# Designing an antibody Fv against XisI

The target is the XisI protein from Oscillatoriales: MERINYSQLIQKIITEHSVNDGKNNTEIQLIFDTKRHHYQVLNIGWKEQKRIYGVIIHVDLRDNKIWIQRDGTEIGIANQLITAGVPKKRYCLRISCPL

The starting Fv, with its heavy chain (HC) and light chain (LC) each numbered sequentially: VH: EVQLVESGGGLVQPGGSLRLSCAASGFTSGESWTHWVRQAPGKGLEWVARIDLENGDDNYADSVKGRFTISADTSKNTAYLQMNSLRAEDTAVYYCARVDPSDDETRKQYWGQGTLVTVSS VL: DIQMTQSPSSLSASVGDRVTITCRASQDIKGFLAWYQQKPGKAPKLLIYSAKLLLSGVPSRFSGSGSGTDFTLTISSLQPEDFATYYCQQLGRTPKTFGQGTKVEIK

The predicted pose of the binder on its target:
């Protein structure tokens, strides 16, 4: 199949948002379940006395469709999918795509 | 209708402190960022700070790091910029901007009207 | 930090002219660039997102191109309401730096 490999594309895209340059006392964790197709980026740590813990990105691949469960990026995961040539019918955002 | 309103600007002496507020109305999404952007009189735009409203992750420009703190109170739909150790070069109009998820393929951006901060002896 | 250099710093043009503004990043920012329009006394207005994506409600005479380090904003036929200052902003890394701006003035 000459189709886009959505699992590889998702991993590439969300890795681009997970760069930790070492300037904060926080850690970016990439959680990739490539068998069940759950892909997350977490930011965990401390900034001074403030606990930082949260999911930045959560994407599922299910039923040949990309489910954007959490998109904490300024650019937008959907916009990156469009640029990569993913048809609109093959993805949905949490605000437009109930489970 | 979505609106952002900045407040808290004014005249302050060098070394002083000021707290800016960015009150939001009409927002329902937690997947967003609030930014502070400033513009010195007659100058260009300078990004200052941002905060992820869902998880509290924050980032700062080098020119303000250690002096400014961005925060949010989601129960009040309000973001804050605490400015300490102010310098003359911090004189600017301060805008807040919010970047939210969109129903279409682009993210929506909202800007307030700006609030003037003057740091002068 | 990523430096954003706009060119030219200002230009004079007439209604109907084709206007091209460039923005160069000091490092690869992929397509993570936005273009803004600002009129005096007003907040900036987002025109183009992700280098090429035109926002809804922005006239089709505006277009963006480029990736990596070199980006261009084009106005195909300048209108009276387009006289403003234009800024690029990179969104690839913090700090989210702006270019110094390009003022477009009536000739």
């Amino acid at each position: 199949m000459e189709r886009i490999n959505y699992s590889q594309l998702i991993q590439k895209i969300i890795t681009e948002h997970s760069v930790n340059d070492g300037k904060n006392n926080t850690e970016i964790q990439l959680i990739f379940d490539t068998k069940r197709h759950h892909y997350q980026v977490l930011n965990i740590g401390w900034k001074e006395q403030k606990r930082i813990y949260g999911v930045i990105i959560h994407v599922d691949l299910r039923d040949n469709k990309i489910w954007i469960q959490r998109d904490g990026t300024e650019i937008g995961i959907a916009n990156q999918l469009i640029t990569a040539g993913v048809p609109k019918k093959r993805y949905c955002l949490r605000i437009s795509c109930p489970l | 209708e979505v609106q952002l309103v900045e407040s808290g600007g004014g005249l302050v002496q060098p070394g002083g402190s000021l707290r800016l507020s960015c009150a939001a109305s009409g927002f329902t999404s937690g997947e967003s960022w609030t930014h502070w952007v400033r513009q010195a009189p007659g100058k260009g735009l300078e990004w200052v700070a941002r905060i992820d409203l869902e998880n509290g992750d924050d980032n700062y420009a080098d020119s303000v790091k250690g002096r400014f703190t961005i925060s949010a109170d989601t129960s009040k739909n309000t973001a804050y910029l605490q400015m300490n150790s102010l310098r003359a070069e911090d004189t600017a109009v301060y805008y807040c901007a919010r970047v939210d998820p969109s129903d279409d393929e682009t993210r929506k951006q909202y800007w307030g009207q700006g609030t003037l901060v003057t740091v002068s002896s | 930090d990523i430096q954003m250099t706009q060119s030219p710093s200002s230009l004079s043009a007439s209604v109907g002219d084709r206007v091209t503004i460039t923005c160069r990043a000091s490092q690869d920012i992929k397509g993570f660039l936005a273009w803004y329009q600002q009129k005096p006394g007003k907040a900036p207005k987002l025109l183009i997102y992700s280098a090429k994506l035109l926002l809804s409600g922005v006239p089709s005479r505006f277009s963006g191109s480029g990736s990596g380090t070199d980006f261009t904003l084009t106005i195909s036929s300048l209108q009276p309401e387009d006289f403003a200052t234009y800024y690029c902003q990179q969104l690839g890394r913090t700090p989210k730096t702006f270019g110094q701006g390009t003022k477009v003035e009536i000739k």

All structures and binding effects here are computed rather than measured, so they may be mistaken.

## The heavy-chain loops and CDR-L1

Step 1. The starting design serves as the template, meaning the best design so far. What does HC G56A, in CDR-H2, do to it?

Result: Predicted binding is essentially unchanged, and the template stays. The backbone of HC G56 forms a hydrogen bond to target K50, whereas alanine only grazes target I52 and Y53. Nearby, HC H35 gains a hydrogen bond to target E74, and HC R50 replaces HC W33 in bonding to the backbone of target G72. These gains and losses may simply cancel.

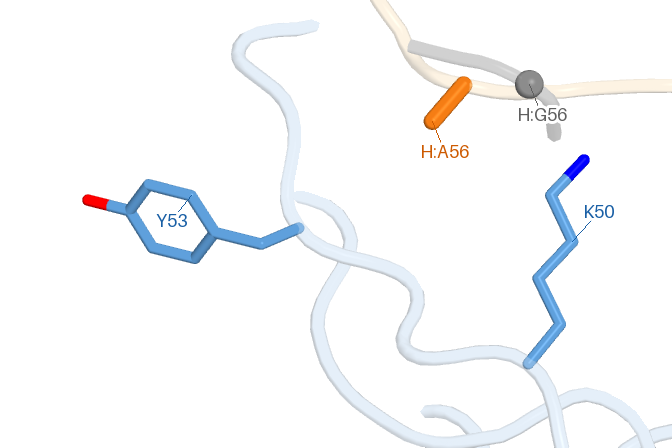
HC G56A near target K50 and Y53, with the old side chain in gray, the new one in orange and target residues in blue. Each close-up shows one of several predicted models, with close polar atoms joined by dashes; the discussion ignores those that don't recur across predictions.

Step 2. What happens when HC E105A, in CDR-H3, is combined with LC G31S, in CDR-L1?

Result: Predicted affinity holds about level, and neither substitution is kept. Alanine at HC 105 rests against target I82 just as glutamate does, so that contact seems not to need a long, charged side chain. LC G31 has no consistent contact with the target, and serine adds only a light touch on target I75.

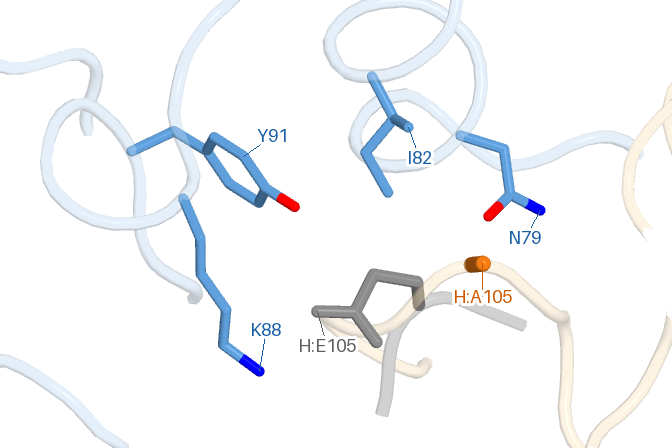
HC E105A with target N79, I82, K88 and Y91.

Step 3. How does the template respond to HC I51V, in CDR-H2, together with HC S102L, in CDR-H3?

Result: The pair is expected to neither help nor hurt appreciably, so it is set aside. Neither residue at HC 51 holds a contact with the target. HC S102 only brushes target L93 and I95, while leucine settles against I95 and HC D104 comes to lie on L93. However, HC R107 loses its salt bridge and hydrogen bond to target D71, and HC W33 leaves target G72. The added hydrophobic contact may be offset by these losses, though the two substitutions cannot be judged separately.

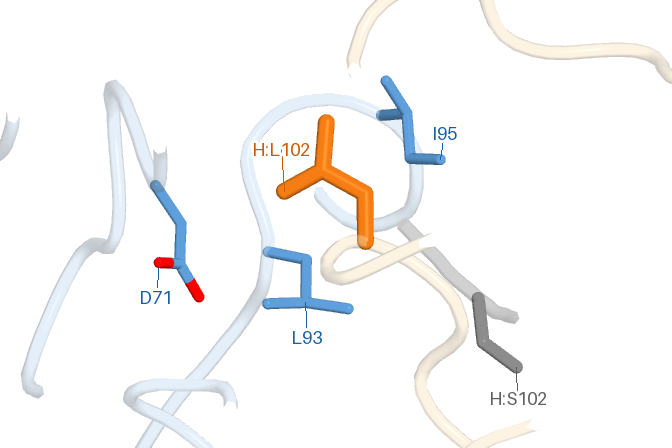
HC S102L with target D71, L93 and I95.

## Around target E74 and R94

Step 4. What is the effect of HC P101E, in CDR-H3?

Result: Predicted binding is improved, and this design becomes the template. Proline hardly reaches target I95, but glutamate forms a salt bridge with target R94, taking over that partner from HC E31. HC W33 gains contact with target T73, and HC H35 and V99 engage target E74 through a hydrogen bond and packing, respectively. The bridge from HC D52 to target R70 is lost, as is the hydrogen bond from HC W33 to target G72. A carboxylate well placed beside R94 is a plausible source of the gain, though removing proline may also let the loop settle differently.

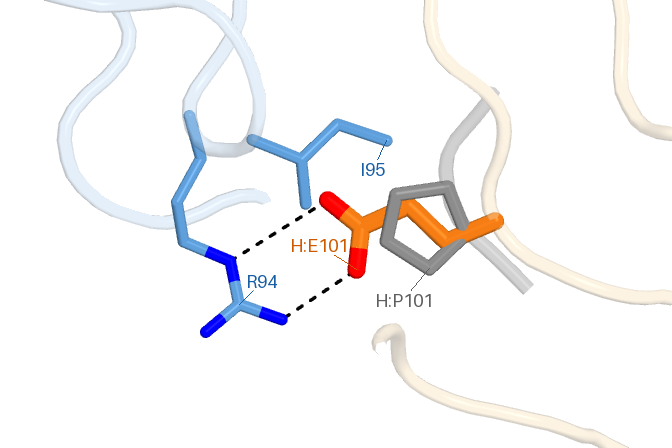
HC P101E with target R94 and I95.

Step 5. How does HC W33K, in CDR-H1, fare?

Result: The variant is expected to be a weaker binder and is dropped. Tryptophan lies across target G72, T73 and E74. Lysine reaches G72 and E74 but, despite its positive charge, makes no salt bridge with E74. HC H35 and V99 also lose their packing against E74. HC E101 gives up target R94, which returns to HC E31, and ends up near the like-charged target D71. The broad indole ring probably supports this part of the interface in a way that a thin, flexible chain cannot.

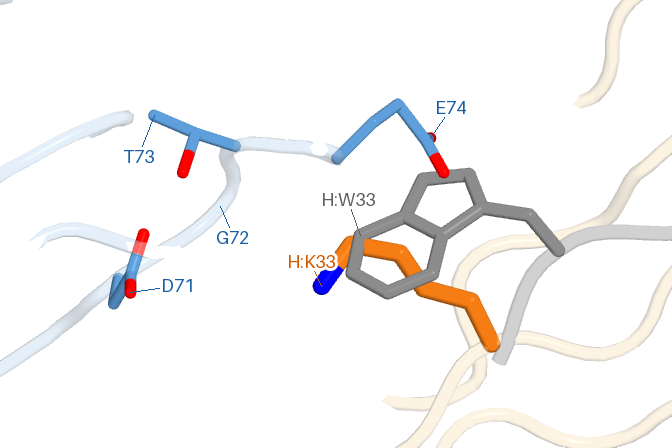
HC W33K with target D71, G72, T73 and E74.

Step 6. What follows from HC V99I, at the base of CDR-H3?

Result: Predicted affinity rises, and the isoleucine is carried forward. Valine sits against target E74, while the larger isoleucine only skims it in this model. HC H35 also loses its packing there, and HC R107 gains contact with target G76. These contacts do not readily explain the gain. The extra methyl group may act indirectly, by adjusting how CDR-H3 sits.

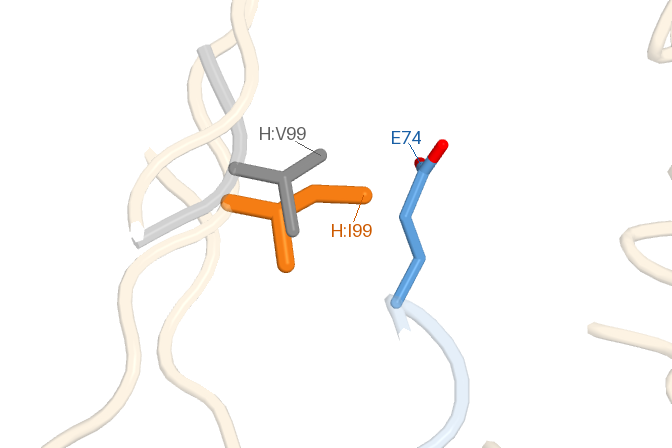
HC V99I beside target E74.

## Target E16 and the D71 to G76 stretch

Step 7. What does LC K30F, in CDR-L1, do?

Result: It is expected to enhance affinity, and it joins the template. Both side chains lie against target E16, which belongs to a helix. Lysine makes no salt bridge with that glutamate, so replacing it sacrifices no ion pair. An aromatic ring might cover the nonpolar part of E16 better, but the contact partner is the same and the cause remains uncertain.

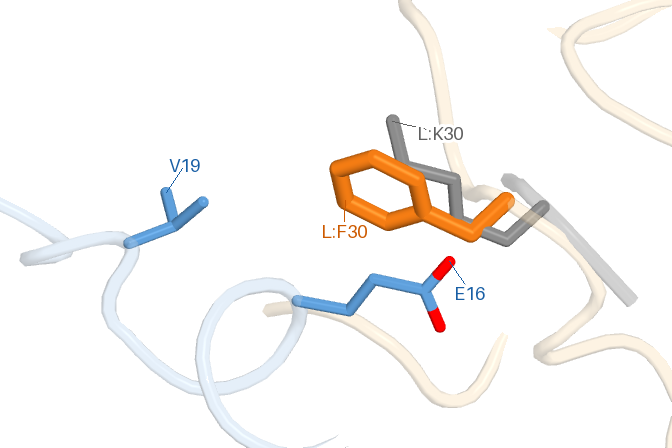
LC K30F with target E16 and V19.

Step 8. What comes of HC R107T, in CDR-H3?

Result: Predicted binding is greatly reduced, and the template keeps its arginine. HC R107 forms a salt bridge with target D71, donates hydrogen bonds to the backbone of target D71 and T73, and rests against target E74 and G76. With threonine, the complex cannot be modelled reliably, so no new contacts can be described. A short, neutral side chain presumably cannot replace a guanidinium group that reaches both a carboxylate and backbone carbonyls.

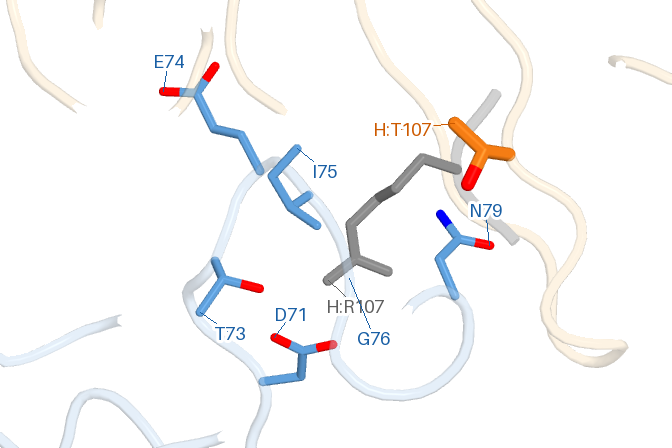
HC R107T, overlaid on the template's pose, with target D71, T73, E74, I75, G76 and N79.

Step 9. How does LC F30L, in CDR-L1, compare with the template?

Result: Predicted affinity falls sharply, so phenylalanine stays. Leucine still touches target E16, but neighboring LC F32 loses its contact with that residue, and LC K96 loses its salt bridge to target E74. The substitution may shift how the light chain sits, although these changes do not fully account for so large a drop. Hydrophobicity alone does not appear to be what this position needs.

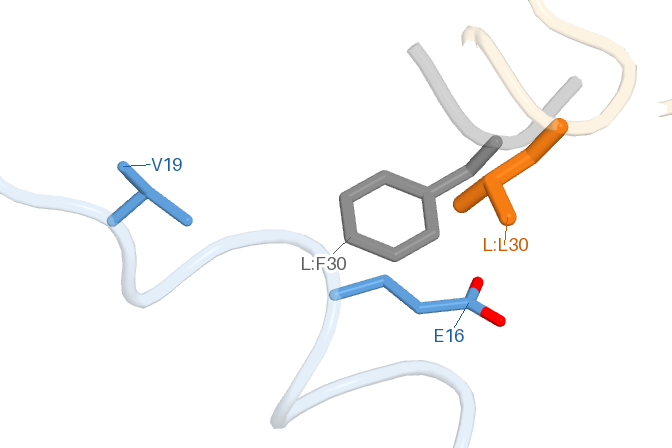
LC F30L with target E16 and V19.

## CDR-H3 and the edges of the site

Step 10. What happens when HC E31R, in CDR-H1, and HC E105G, in CDR-H3, are made together?

Result: This design is expected to be a stronger binder, and both substitutions enter the template. At HC 31, a salt bridge with target R70 gives way to an arginine close to that same positive charge, which would ordinarily be unfavorable. HC E105 lies against target I82 and Y91 and pairs with target K88, whereas glycine makes only glancing contact with target A78, N79 and L93.

The rest of CDR-H3 rearranges. HC D104 takes over the bridge to target K88 and forms a backbone hydrogen bond to target Y91, HC T106 meets target N79, and HC D103 leaves target I95. Glycine's flexibility could permit this arrangement, but neither substitution is tested alone, so neither can be given the credit.

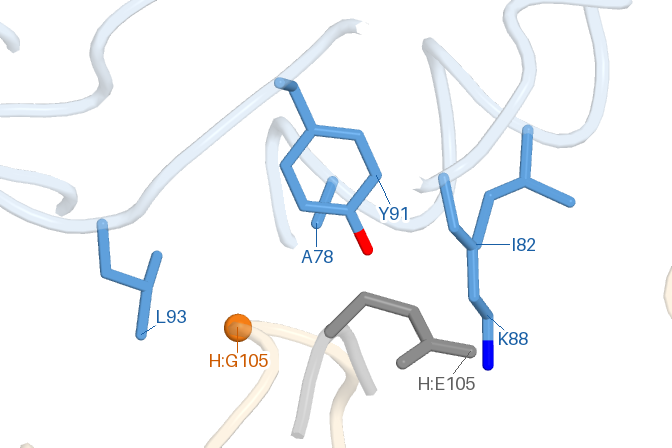
HC E105G with target A78, I82, K88, Y91 and L93.

Step 11. What is the effect of LC T94A, in CDR-L3?

Result: Predicted binding is about the same, and the template is retained. Threonine forms a hydrogen bond with target D21, while alanine has no lasting contact. The salt bridge from LC D1 to target K23 disappears too. These polar contacts seem to add little, perhaps because water can satisfy the same groups.

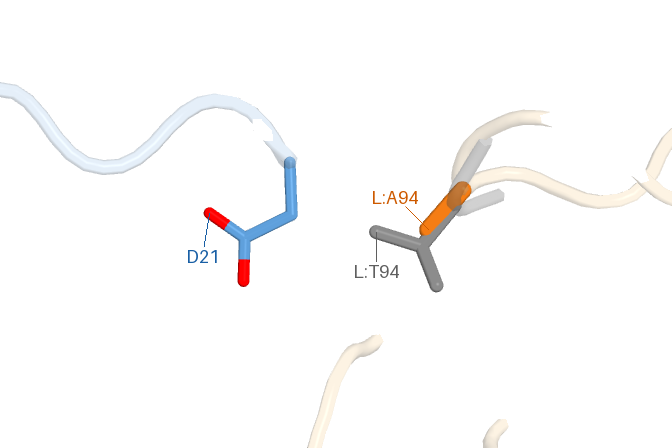
LC T94A beside target D21.

Step 12. How does the design fare with HC R107Y, in CDR-H3?

Result: The substitution is expected to reduce affinity and is not adopted. Tyrosine forms hydrogen bonds to target D71 and the backbone of target T73, and its ring lies along T73 to G76. It lacks arginine's salt bridge to D71 and the backbone hydrogen bond to target N79. Elsewhere, HC D57 loses its bridge to target K47, HC D58 loses its backbone bond to K47, and HC I99 leaves target E74. Taken with threonine, this suggests that reach and hydrogen bonding recover part of arginine's role, while its charge and shape supply the rest.

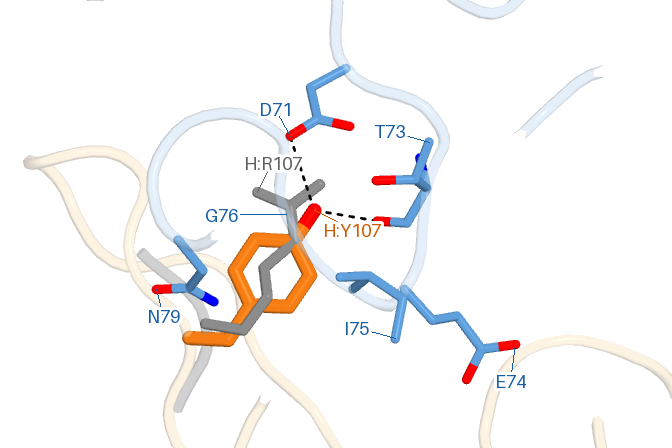
HC R107Y with target D71, T73, E74, I75, G76 and N79.

Step 13. What does HC G105I, in CDR-H3, do?

Result: Isoleucine is expected to hurt binding, so glycine remains. Where glycine scarcely touches the target, isoleucine nestles against target A78 and Y91. Yet HC D104 loses its bridge to target K88 and its backbone bond to Y91, and HC R107 loses its backbone bond to target N79. A bulky, beta-branched residue probably prevents the loop shape that supports those interactions. More contact at one position can cost its neighbors theirs.

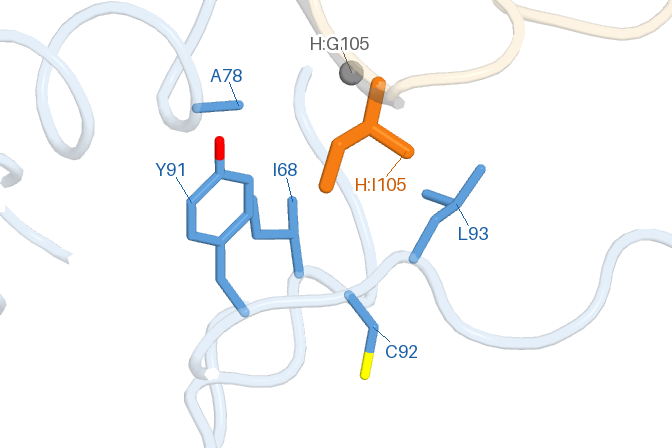
HC G105I with target I68, A78, Y91, C92 and L93.

## The light chain against the target's helices

Step 14. What happens if LC F30K returns lysine to CDR-L1 in the present template?

Result: Predicted affinity barely moves, and phenylalanine is kept. The ring now touches target V19 as well as E16, while lysine touches only E16. LC F32 also loses target Q80, and HC R107 loses its backbone bond to target N79. The advantage of phenylalanine in step 7 does not reappear, so it may depend on the rest of the design. The contacts do not show why lysine is tolerated when leucine is not.

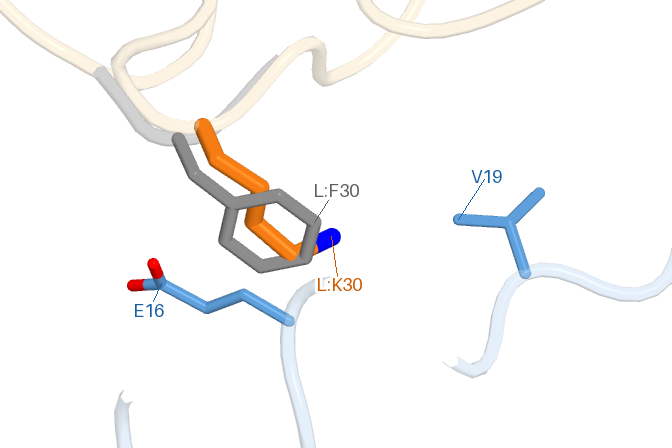
LC F30K with target E16 and V19.

Step 15. What is the outcome of LC S50R, in CDR-L2?

Result: Predicted binding is reduced, and the template stands. Serine sits lightly beside target I75, N79, Q80 and T83. Arginine reaches target E16 and forms a salt bridge, but LC L53 loses contact with target N79, and LC K96 loses its bridge to target E74. Accommodating the long side chain may displace the light chain at a cost greater than the new ion pair repays.

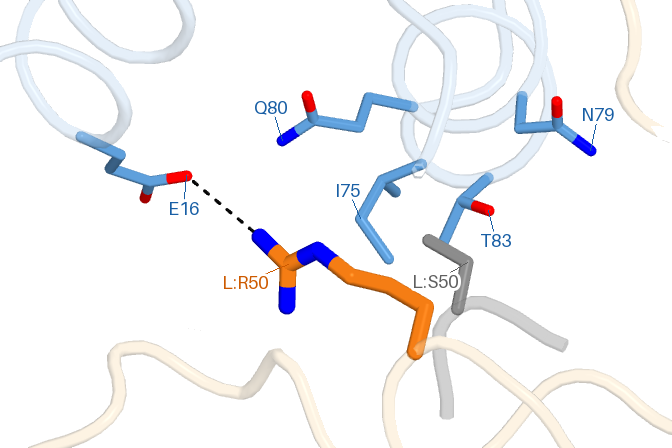
LC S50R with target E16, I75, N79, Q80 and T83.

## The interface as a whole

The best design is the template from step 10, carrying HC E31R, V99I, P101E and E105G with LC K30F. Its predicted binding is greatly improved over the start, and its interface is modelled with confidence.

Its sequence is: VH: EVQLVESGGGLVQPGGSLRLSCAASGFTSGRSWTHWVRQAPGKGLEWVARIDLENGDDNYADSVKGRFTISADTSKNTAYLQMNSLRAEDTAVYYCARIDESDDGTRKQYWGQGTLVTVSS VL: DIQMTQSPSSLSASVGDRVTITCRASQDIFGFLAWYQQKPGKAPKLLIYSAKLLLSGVPSRFSGSGSGTDFTLTISSLQPEDFATYYCQQLGRTPKTFGQGTKVEIK

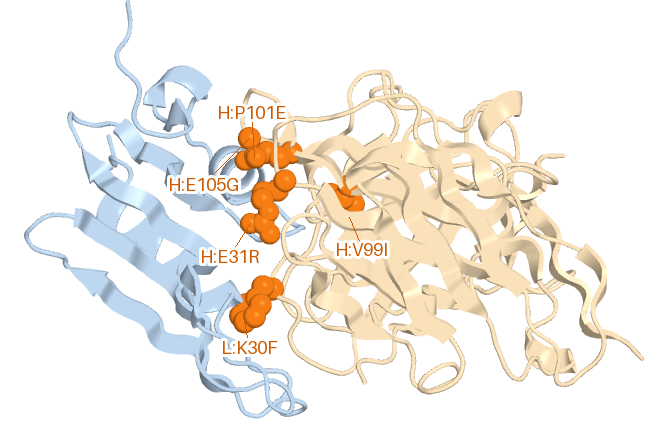
The final complex, with the target in pale blue, the binder in pale orange and the side chains that differ from the start as orange spheres.

The predictions favor a binder built around the target's D71 to G76 stretch. They prefer arginine at HC 107, pairing with target D71 and bonding to the nearby backbone, and tryptophan at HC 33, covering target G72 to E74. Target E74 is also met by HC H35, HC R50 and LC K96, while LC F32, Y49 and L91 surround target I75, though none of these binder residues is varied.

In CDR-H3, the predictions favor isoleucine at HC 99 and glutamate at HC 101, opposite target R94. They prefer glycine to isoleucine at HC 105, where it accompanies the pairing of HC D104 with target K88. HC R31 arrives with that glycine and has no demonstrated benefit of its own. Phenylalanine or lysine suits LC 30 in the final design, and the hydrogen bond from LC T94 appears dispensable.

The predictions argue most strongly against threonine at HC 107 and leucine at LC 30, and also against tyrosine at HC 107 and lysine at HC 33. They likewise disfavor isoleucine at HC 105 and arginine at LC 50, where a larger side chain gains a local contact while established ones are lost.